User: The target is a Rap1a/Tai family immunity protein from an unclassified Mesorhizobium, possibly just one domain of it.

Target sequence: MQIHAWRKSICLALMLSATPANSQNIVAFITGNDLNDFCMQSPIQVFGYLEGLVDGEVFEPQHYCLPEGVQIRQLKEVTCRFLQDHPESRQQPAPSLVRMSFRAAWPCP

Starting nanobody: EVQLVESGGGLVQTGDSLRLSCAASGSTSDFEKAAWFRQAPGKQRELVARVEGGGSFEYADFAKVRFTISRDTAKQTVYLQMSSLRPEDTAVYYCAVRFNFRAYWGQGTQVTVSS

Predicted structure:
């Protein structure tokens, strides 16, 4: 019966389309608003976020120029103050705001 | 202050091997990550190989078979062993290392591969 073959074809098509372009589990960019909330409510998560961000882009083209001996606590304080001082920008992606905060605090030569 | 000194570049022929060295000095701790990049004339700088803090390695596709990155933490030195060199490998090779949250870059060493 063609019903059985049709159901097999649908199952294959559904499996091939199980990754639809609009999958909502998608990359949820944390924004400056999200990161600012962590600054106020969960500072330990800010440490982990910043460590991961810096670690992942350390060899990328120069986004910022961190001073020798800088501590993770300083990175967190610079980031969180920038976010507090710039509510008008918080809708932007958190990595962009972090990079701006680092460049503002430590201008590259 | 951290300084990097690259060495081992030069003029070689197609099929030759070279070992590049990058020695880090001026730090009280071991480097956490290291990488080699290269830049040919008129082209953008590109990754050749990277060693991650956990000891895993990453290679560009052109390097996966012919090049090997390694490190000697006792000497704070990173190496790039290049085999079966081709004219398209001609470039300035740069090492980069990470201490703490900061990257340090060497001045570059020229590698020229003639036919």
């Amino acid at each position: 019966m063609q019903i059985h073959a049709w159901r097999k074809s649908i199952c294959l098509a559904l499996m091939l389309s199980a990754t639809p372009a609009n999958s909502q589990n998608i990359v949820a960019f944390i924004t400056g608003n999200d990161l600012n909330d962590f600054c106020m409510q969960s500072p330990i998560q800010v440490f982990g976020y910043l460590e991961g961000l810096v670690d992942g882009e350390v060899f990328e083209p120069q986004h910022y120029c961190l001073p020798e001996g800088v501590q993770i606590r300083q990175l967190k304080e610079v980031t969180c103050r920038f976010l507090q001082d710039h509510p008008e920008s918080r809708q932007q992606p958190a990595p962009s705001l972090v990079r701006m905060s680092f460049r503002a605090a430590w201008p590259c030569p | 202050e951290v300084q990097l000194v690259e060495s081992g570049g030069g003029l070689v022929q197609t099929g030759d091997s070279l070992r590049l060295s990058c020695a880090a000095s001026g730090s009280t701790s071991d480097f956490e990550k290291a990488a080699w990049f290269r830049q040919a004339p008129g082209k953008q700088r590109e990754l050749v190989a990277r060693v991650e803090g956990g000891g895993s390695f990453e290679y560009a596709d052109f390097a996966k078979v012919r090049f090997t990155i390694s490190r000697d933490t006792a000497k704070q030195t990173v190496y790039l062993q290049m085999s079966s060199l081709r004219p398209e490998d001609t470039a300035v090779y740069y090492c980069a290392v990470r201490f703490n949250f900061r990257a340090y870059w060497g001045q570059g060493t020229q590698v020229t591969v003639s036919s």

Where is the site?

Expert: It spans the target's helical residues E51, V54, D55, I72 and L75 and loop residues V58, F59, L66, P67, E68, V70 and Q71. Both chains are numbered sequentially, with no antibody scheme. All structures and binding effects here are a model's predictions, not measurements.

User: In which direction does R98->A, in the binder's CDR3, push binding?

Expert: Upward, by prediction. Alanine gives up arginine's salt bridge to the target's D55 but still rests against V58 and F59, and the binder's F101 gains contact with the target's E51. A small side chain may let the loop settle better. This becomes the best design so far.

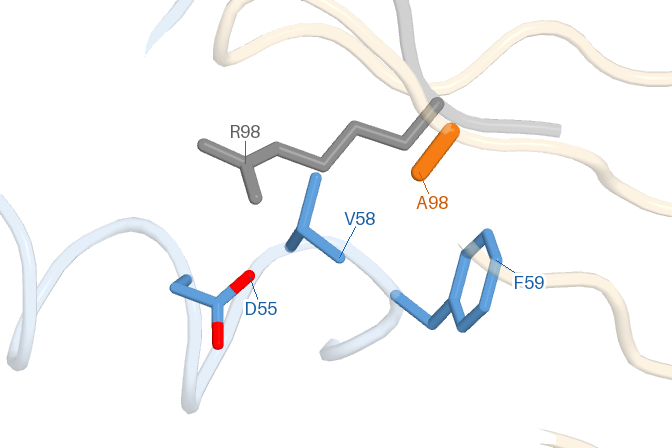
R98->A beside the target's D55, V58 and F59, with the old side chain gray, the new one orange and target residues blue. Each close-up shows one of several predicted models, with close polar atoms joined by dashes; the description keeps to bonds found in a majority of the models.

User: I'm thinking about A96->D, F101->L and Y104->V in CDR3. Worth it?

Expert: Probably not; binding is predicted to fall sharply, with no reliable pose. A96 lies against the target's F59, an awkward place for a charge. F101 nestles among the target's E51, V54, V70, I72 and L75, while Y104 only grazes E68. The three effects can't be separated.

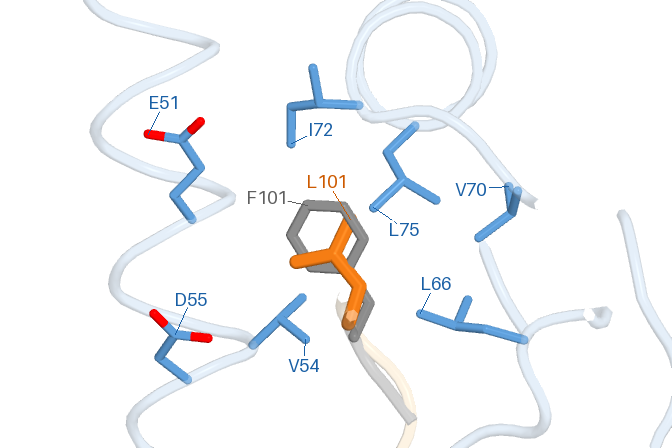
F101->L among the target's V54, V70, I72 and L75.

User: Is the interaction likely to be reinforced by A103->W in CDR3?

Expert: No, likely badly undermined, and the model cannot place the binder confidently. A103 sits against the target's V58 and F59, where there is probably no room for tryptophan.

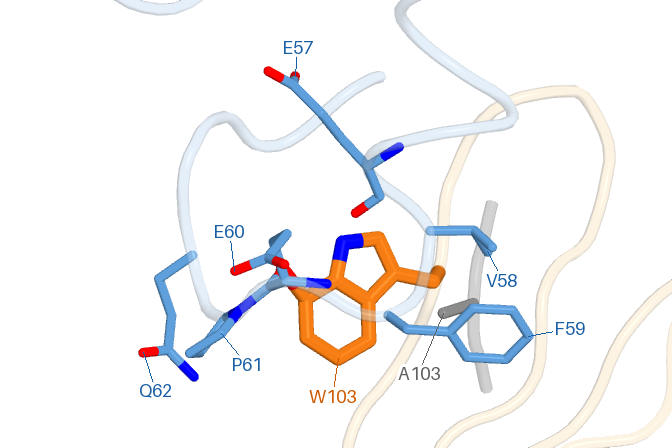
A103->W near the target's V58 and F59.

User: Which way does F101->V alone push binding?

Expert: Steeply downward, in the prediction, leaving no dependable complex. Valine is hydrophobic too, but presumably too short to span the target's V54, V70, I72 and L75 as the ring does.

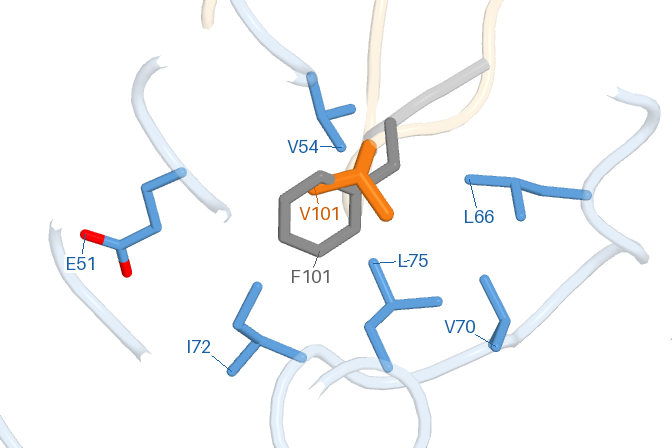
F101->V facing the target's V54, V70, I72 and L75.

User: Is A98->F worth making?

Expert: Probably not; a large drop in binding is predicted, and the pose becomes uncertain. The target's V58 and F59 are nonpolar neighbors, but a rigid ring probably crowds the space alanine fits.

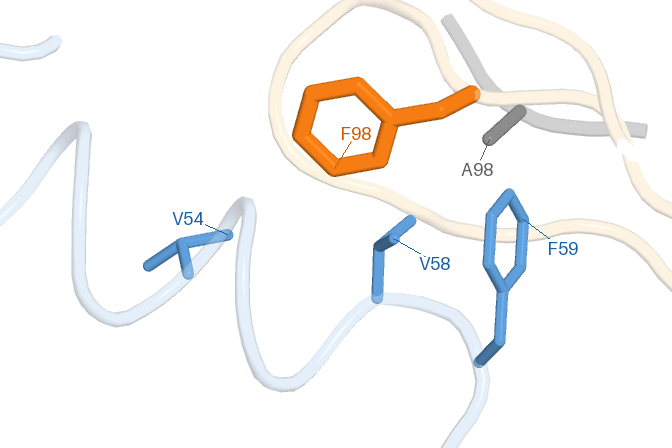
A98->F beside the target's V54, V58 and F59.

User: Are R102->L and A103->W likely to reinforce the interaction?

Expert: No, likely to weaken it severely, with no convincing pose. The binder's R102 lies along the target's L66, P67 and E68, hydrogen bonding to the L66 backbone and pairing with E68's charge. Leucine's side chain can do neither, but A103->W is damaging alone, so leucine's share is unknown.

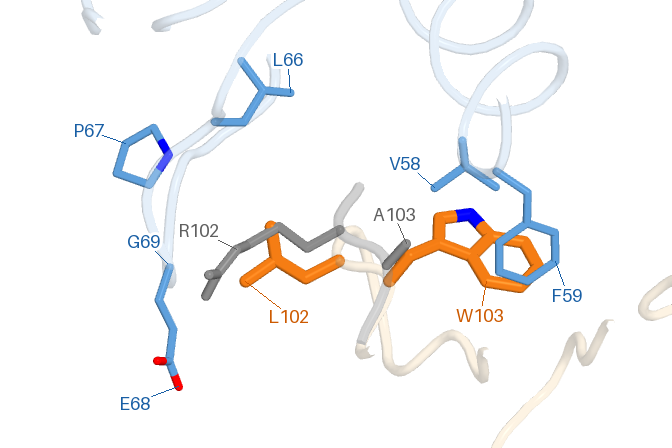
R102->L and A103->W, laid onto the earlier pose, near the target's V58, F59, L66 and E68.

User: Where do K33->T in CDR1, A96->S and F101->I take binding?

Expert: Far downward, by prediction, with no settled placement. The binder's K33 touches the target's F59 and holds D55 through a salt bridge and a backbone hydrogen bond. Threonine lacks that charge and reach, serine puts a hydroxyl by F59, and isoleucine removes the ring at 101. Any could contribute.

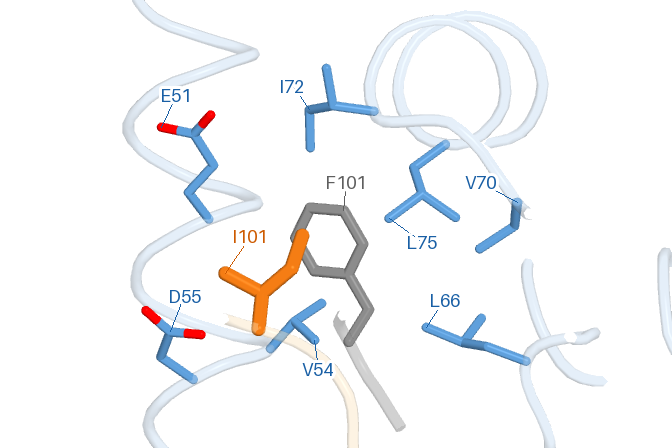
F101->I among the target's V54, V70, I72 and L75.

User: How about A35->L in CDR1, with F101->Q and A103->S?

Expert: Probably not worthwhile; much weaker binding is expected, and no pose is trustworthy. The binder's A35 abuts the target's F59, so leucine may crowd it, while glutamine and serine bring polar groups to largely nonpolar contacts.

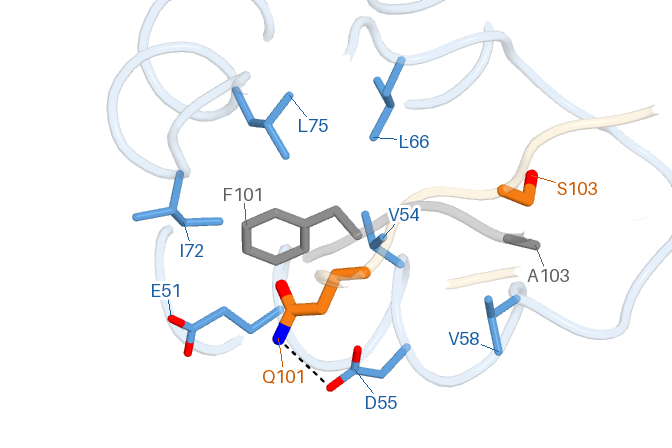
F101->Q and A103->S near the target's V54, V58, I72 and L75.

User: Is the interaction likely to be strengthened by N100->M and F101->L?

Expert: No, likely greatly weakened, with the binder's position unresolved. Its N100 only brushes the target's G69 and V70. Losing the well-embedded F101 ring seems the likelier cause, though neither replacement is isolated.

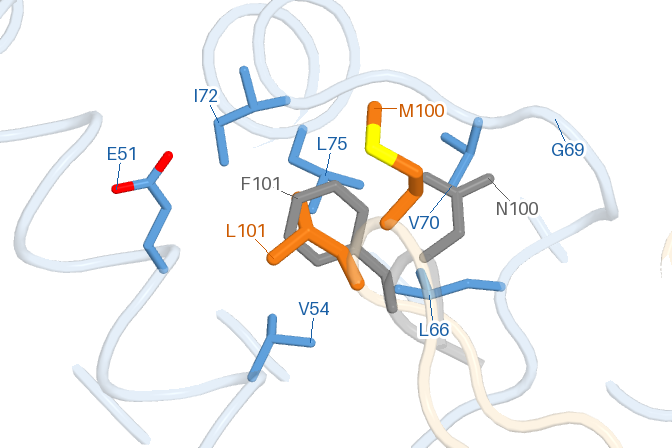
N100->M and F101->L near the target's V54, G69, V70 and L75.

User: In which direction do F101->L and A103->F push binding?

Expert: Sharply downward, the model predicts, and it finds no firm pose. The variant takes a ring from the target's pocket around V54 and L75 and adds one at the apparently tight spot by V58 and F59. Either could hurt.

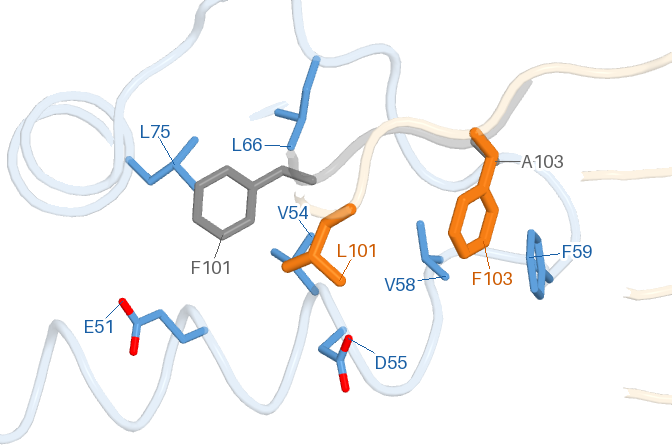
F101->L and A103->F, laid onto the earlier pose, near the target's V54, V58, F59 and L75.

User: I'm considering K33->I, R102->H and A103->L. Worth it?

Expert: Probably not; predicted binding falls a long way, without a credible complex. The variant removes the positive charges pairing with the target's D55 and E68 and adds bulk against V58 and F59, so the blame can't be assigned.

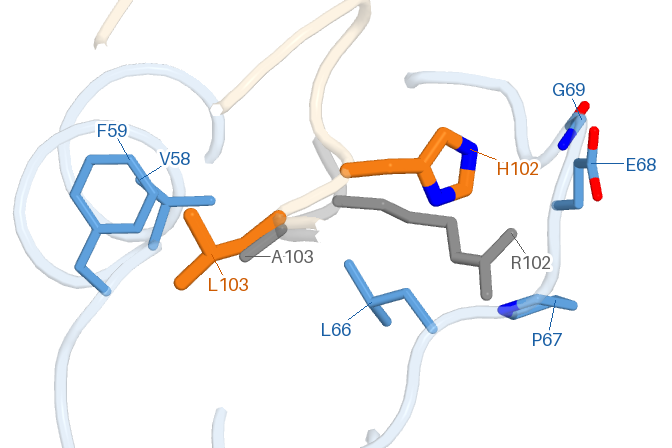
R102->H and A103->L, laid onto the earlier pose, near the target's V58, F59, L66 and E68.

User: Are A98->L and F101->R likely to reinforce the interaction?

Expert: No, likely heavily undermined, and the docking is uncertain. Leucine may crowd the target's V58 and F59. Arginine could in principle pair with the target's E51, but the rest of that pocket is hydrophobic and suits a charge poorly.

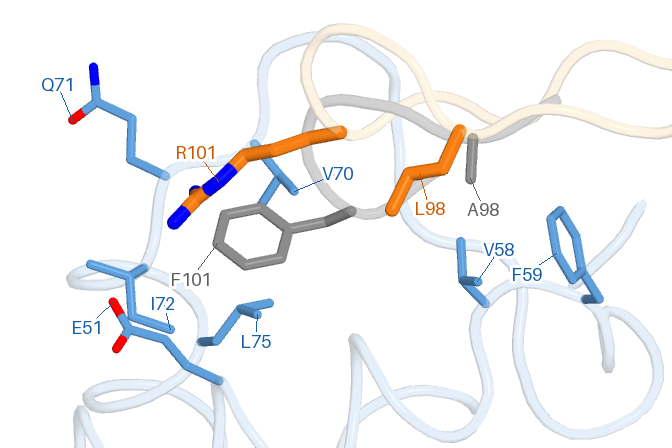
A98->L and F101->R near the target's E51, V58, F59 and I72.

User: Which way does binding go with A98->P and Y104->W?

Expert: Far downward, as modelled, with no clear pose. Proline is compact, but it restricts the backbone and may distort CDR3 beside the target's V58 and F59. Tryptophan enlarges a residue that scarcely meets E68, and its role is unclear.

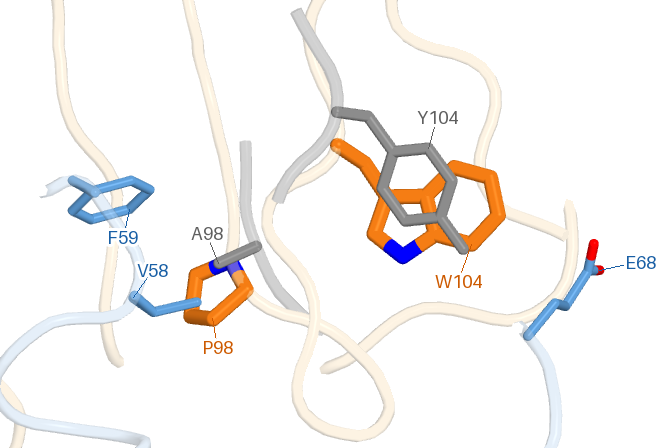
A98->P and Y104->W near the target's V58, F59 and E68.

User: Are K33->N and A34->V in CDR1 worth making?

Expert: Probably, yes. A gain in binding is predicted. Asparagine keeps contact with the target's F59 but gives up lysine's bonds to D55. The binder's R50, in CDR2, now hydrogen bonds to the D55 backbone and leans on F59, perhaps using room the lysine vacates. Position 34 only skims F59 either way. Neither replacement is isolated, and both carry forward in the best design so far.

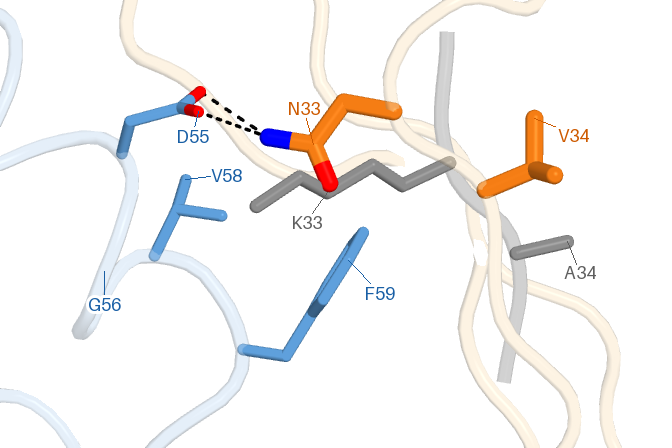
K33->N and A34->V near the target's D55 and F59.

User: Is the interaction likely to be reinforced by N33->W and F101->I?

Expert: No, likely much weakened, with no reliable arrangement. Tryptophan adds considerable bulk beside the target's F59, and isoleucine probably fills the pocket around V54 and L75 less well than phenylalanine.

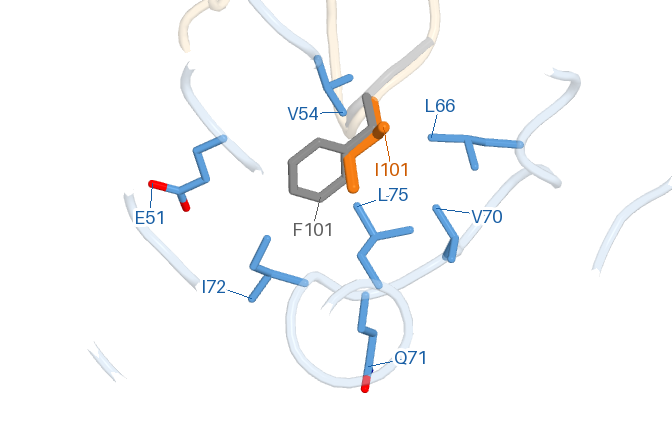
F101->I, laid onto the earlier pose, among the target's V54, V70, I72 and L75.

User: In which direction does R102->Y push binding?

Expert: Downward, by prediction. Tyrosine still lies against the target's P67 and E68 but loses arginine's hydrogen bond to the L66 backbone. The binder's Y104 gains a hydrogen bond and packing with E68, apparently too little to compensate.

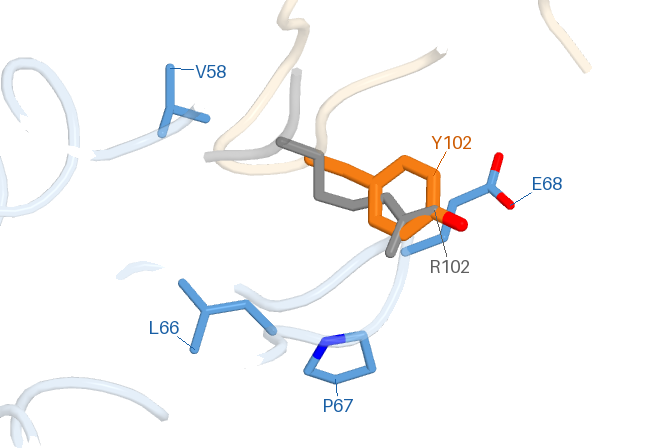
R102->Y beside the target's L66, P67 and E68.

User: I'm thinking about E52->R in CDR2. Worth it?

Expert: Not for binding; essentially no change is expected. Glutamate has no lasting contact with the target, whereas arginine forms a salt bridge to its D55, and the binder's R50 gains one too. The contacts don't explain why this brings no benefit. The replacement is not kept.

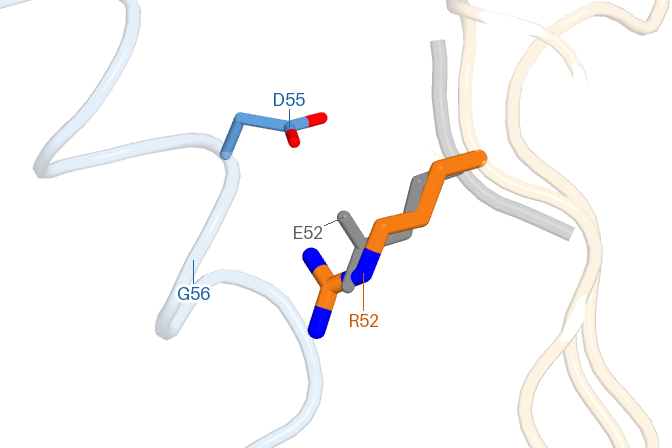
E52->R near the target's D55 and G56.

User: Is the interaction likely to be reinforced by E32->N, E52->R and N100->R together?

Expert: Yes, likely reinforced. The binder's R50 and R52 again pair with the target's D55. Position 32, in CDR1, makes no steady contact before or after, and 100 still just brushes the target's V70. Since E52->R alone is neutral, the gain seems to need at least one of the others, perhaps because extra net positive charge suits this acidic site. All three enter the best design so far.

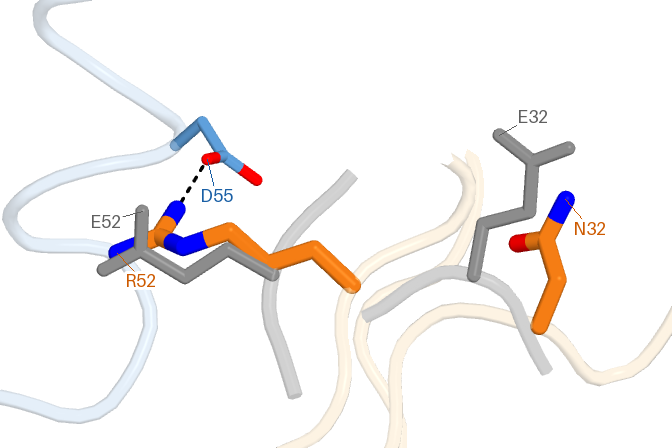
E32->N and E52->R with the target's D55.

User: Which way does A98->R push binding?

Expert: Steeply downward, by prediction. R98 regains its salt bridge to the target's D55 and still touches V58, but loses F59. The binder's R50 and R52 both lose their bridges to D55, suggesting that the arginines compete. New contacts from the binder's N33 to F59 and R102 to E68 don't offset this, so alanine stays.

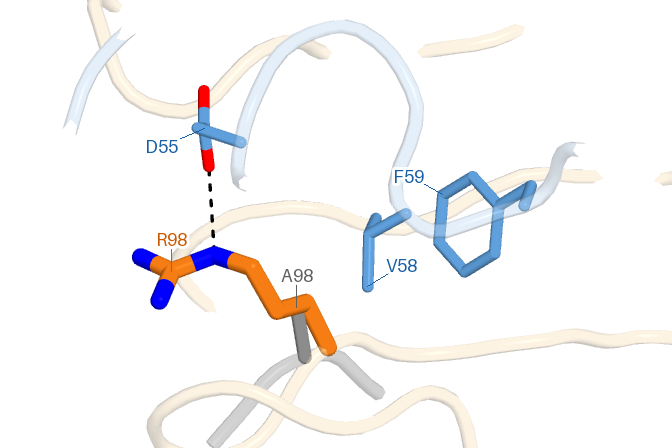
A98->R beside the target's D55, V58 and F59.

User: Which design is best overall?

Expert: The one carrying E32->N, K33->N, A34->V, E52->R, R98->A and N100->R. It is predicted to bind far better than the start, with a confidently modelled interface.

Final nanobody: EVQLVESGGGLVQTGDSLRLSCAASGSTSDFNNVAWFRQAPGKQRELVARVRGGGSFEYADFAKVRFTISRDTAKQTVYLQMSSLRPEDTAVYYCAVAFRFRAYWGQGTQVTVSS

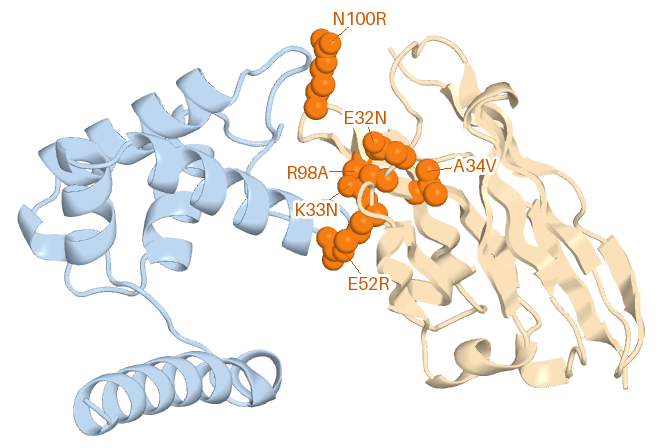
The final complex, with the target pale blue, the binder pale orange and side chains that differ from the start as orange spheres.

User: What does this target want from a binder?

Expert: The predictions favor phenylalanine at binder position 101, in the pocket of the target's E51, V54, V70, I72 and L75. Every variant replacing it fares far worse, though only valine is tried alone.

Around the target's F59, they favor a snug nonpolar cradle made of the binder's A35, F37, A96, A98, A103 and W105. Alanine suits 98 and 103, which also meet V58.

For polar contacts, they favor the binder's N33, R50 and R52 around the target's D55, and R102 reaching the L66 backbone. The binder's E1 remains near the target's like-charged E68, an untested possible liability.

They argue against bulk at 98 or 103, losing the ring at 101, and adding a salt bridge that displaces others.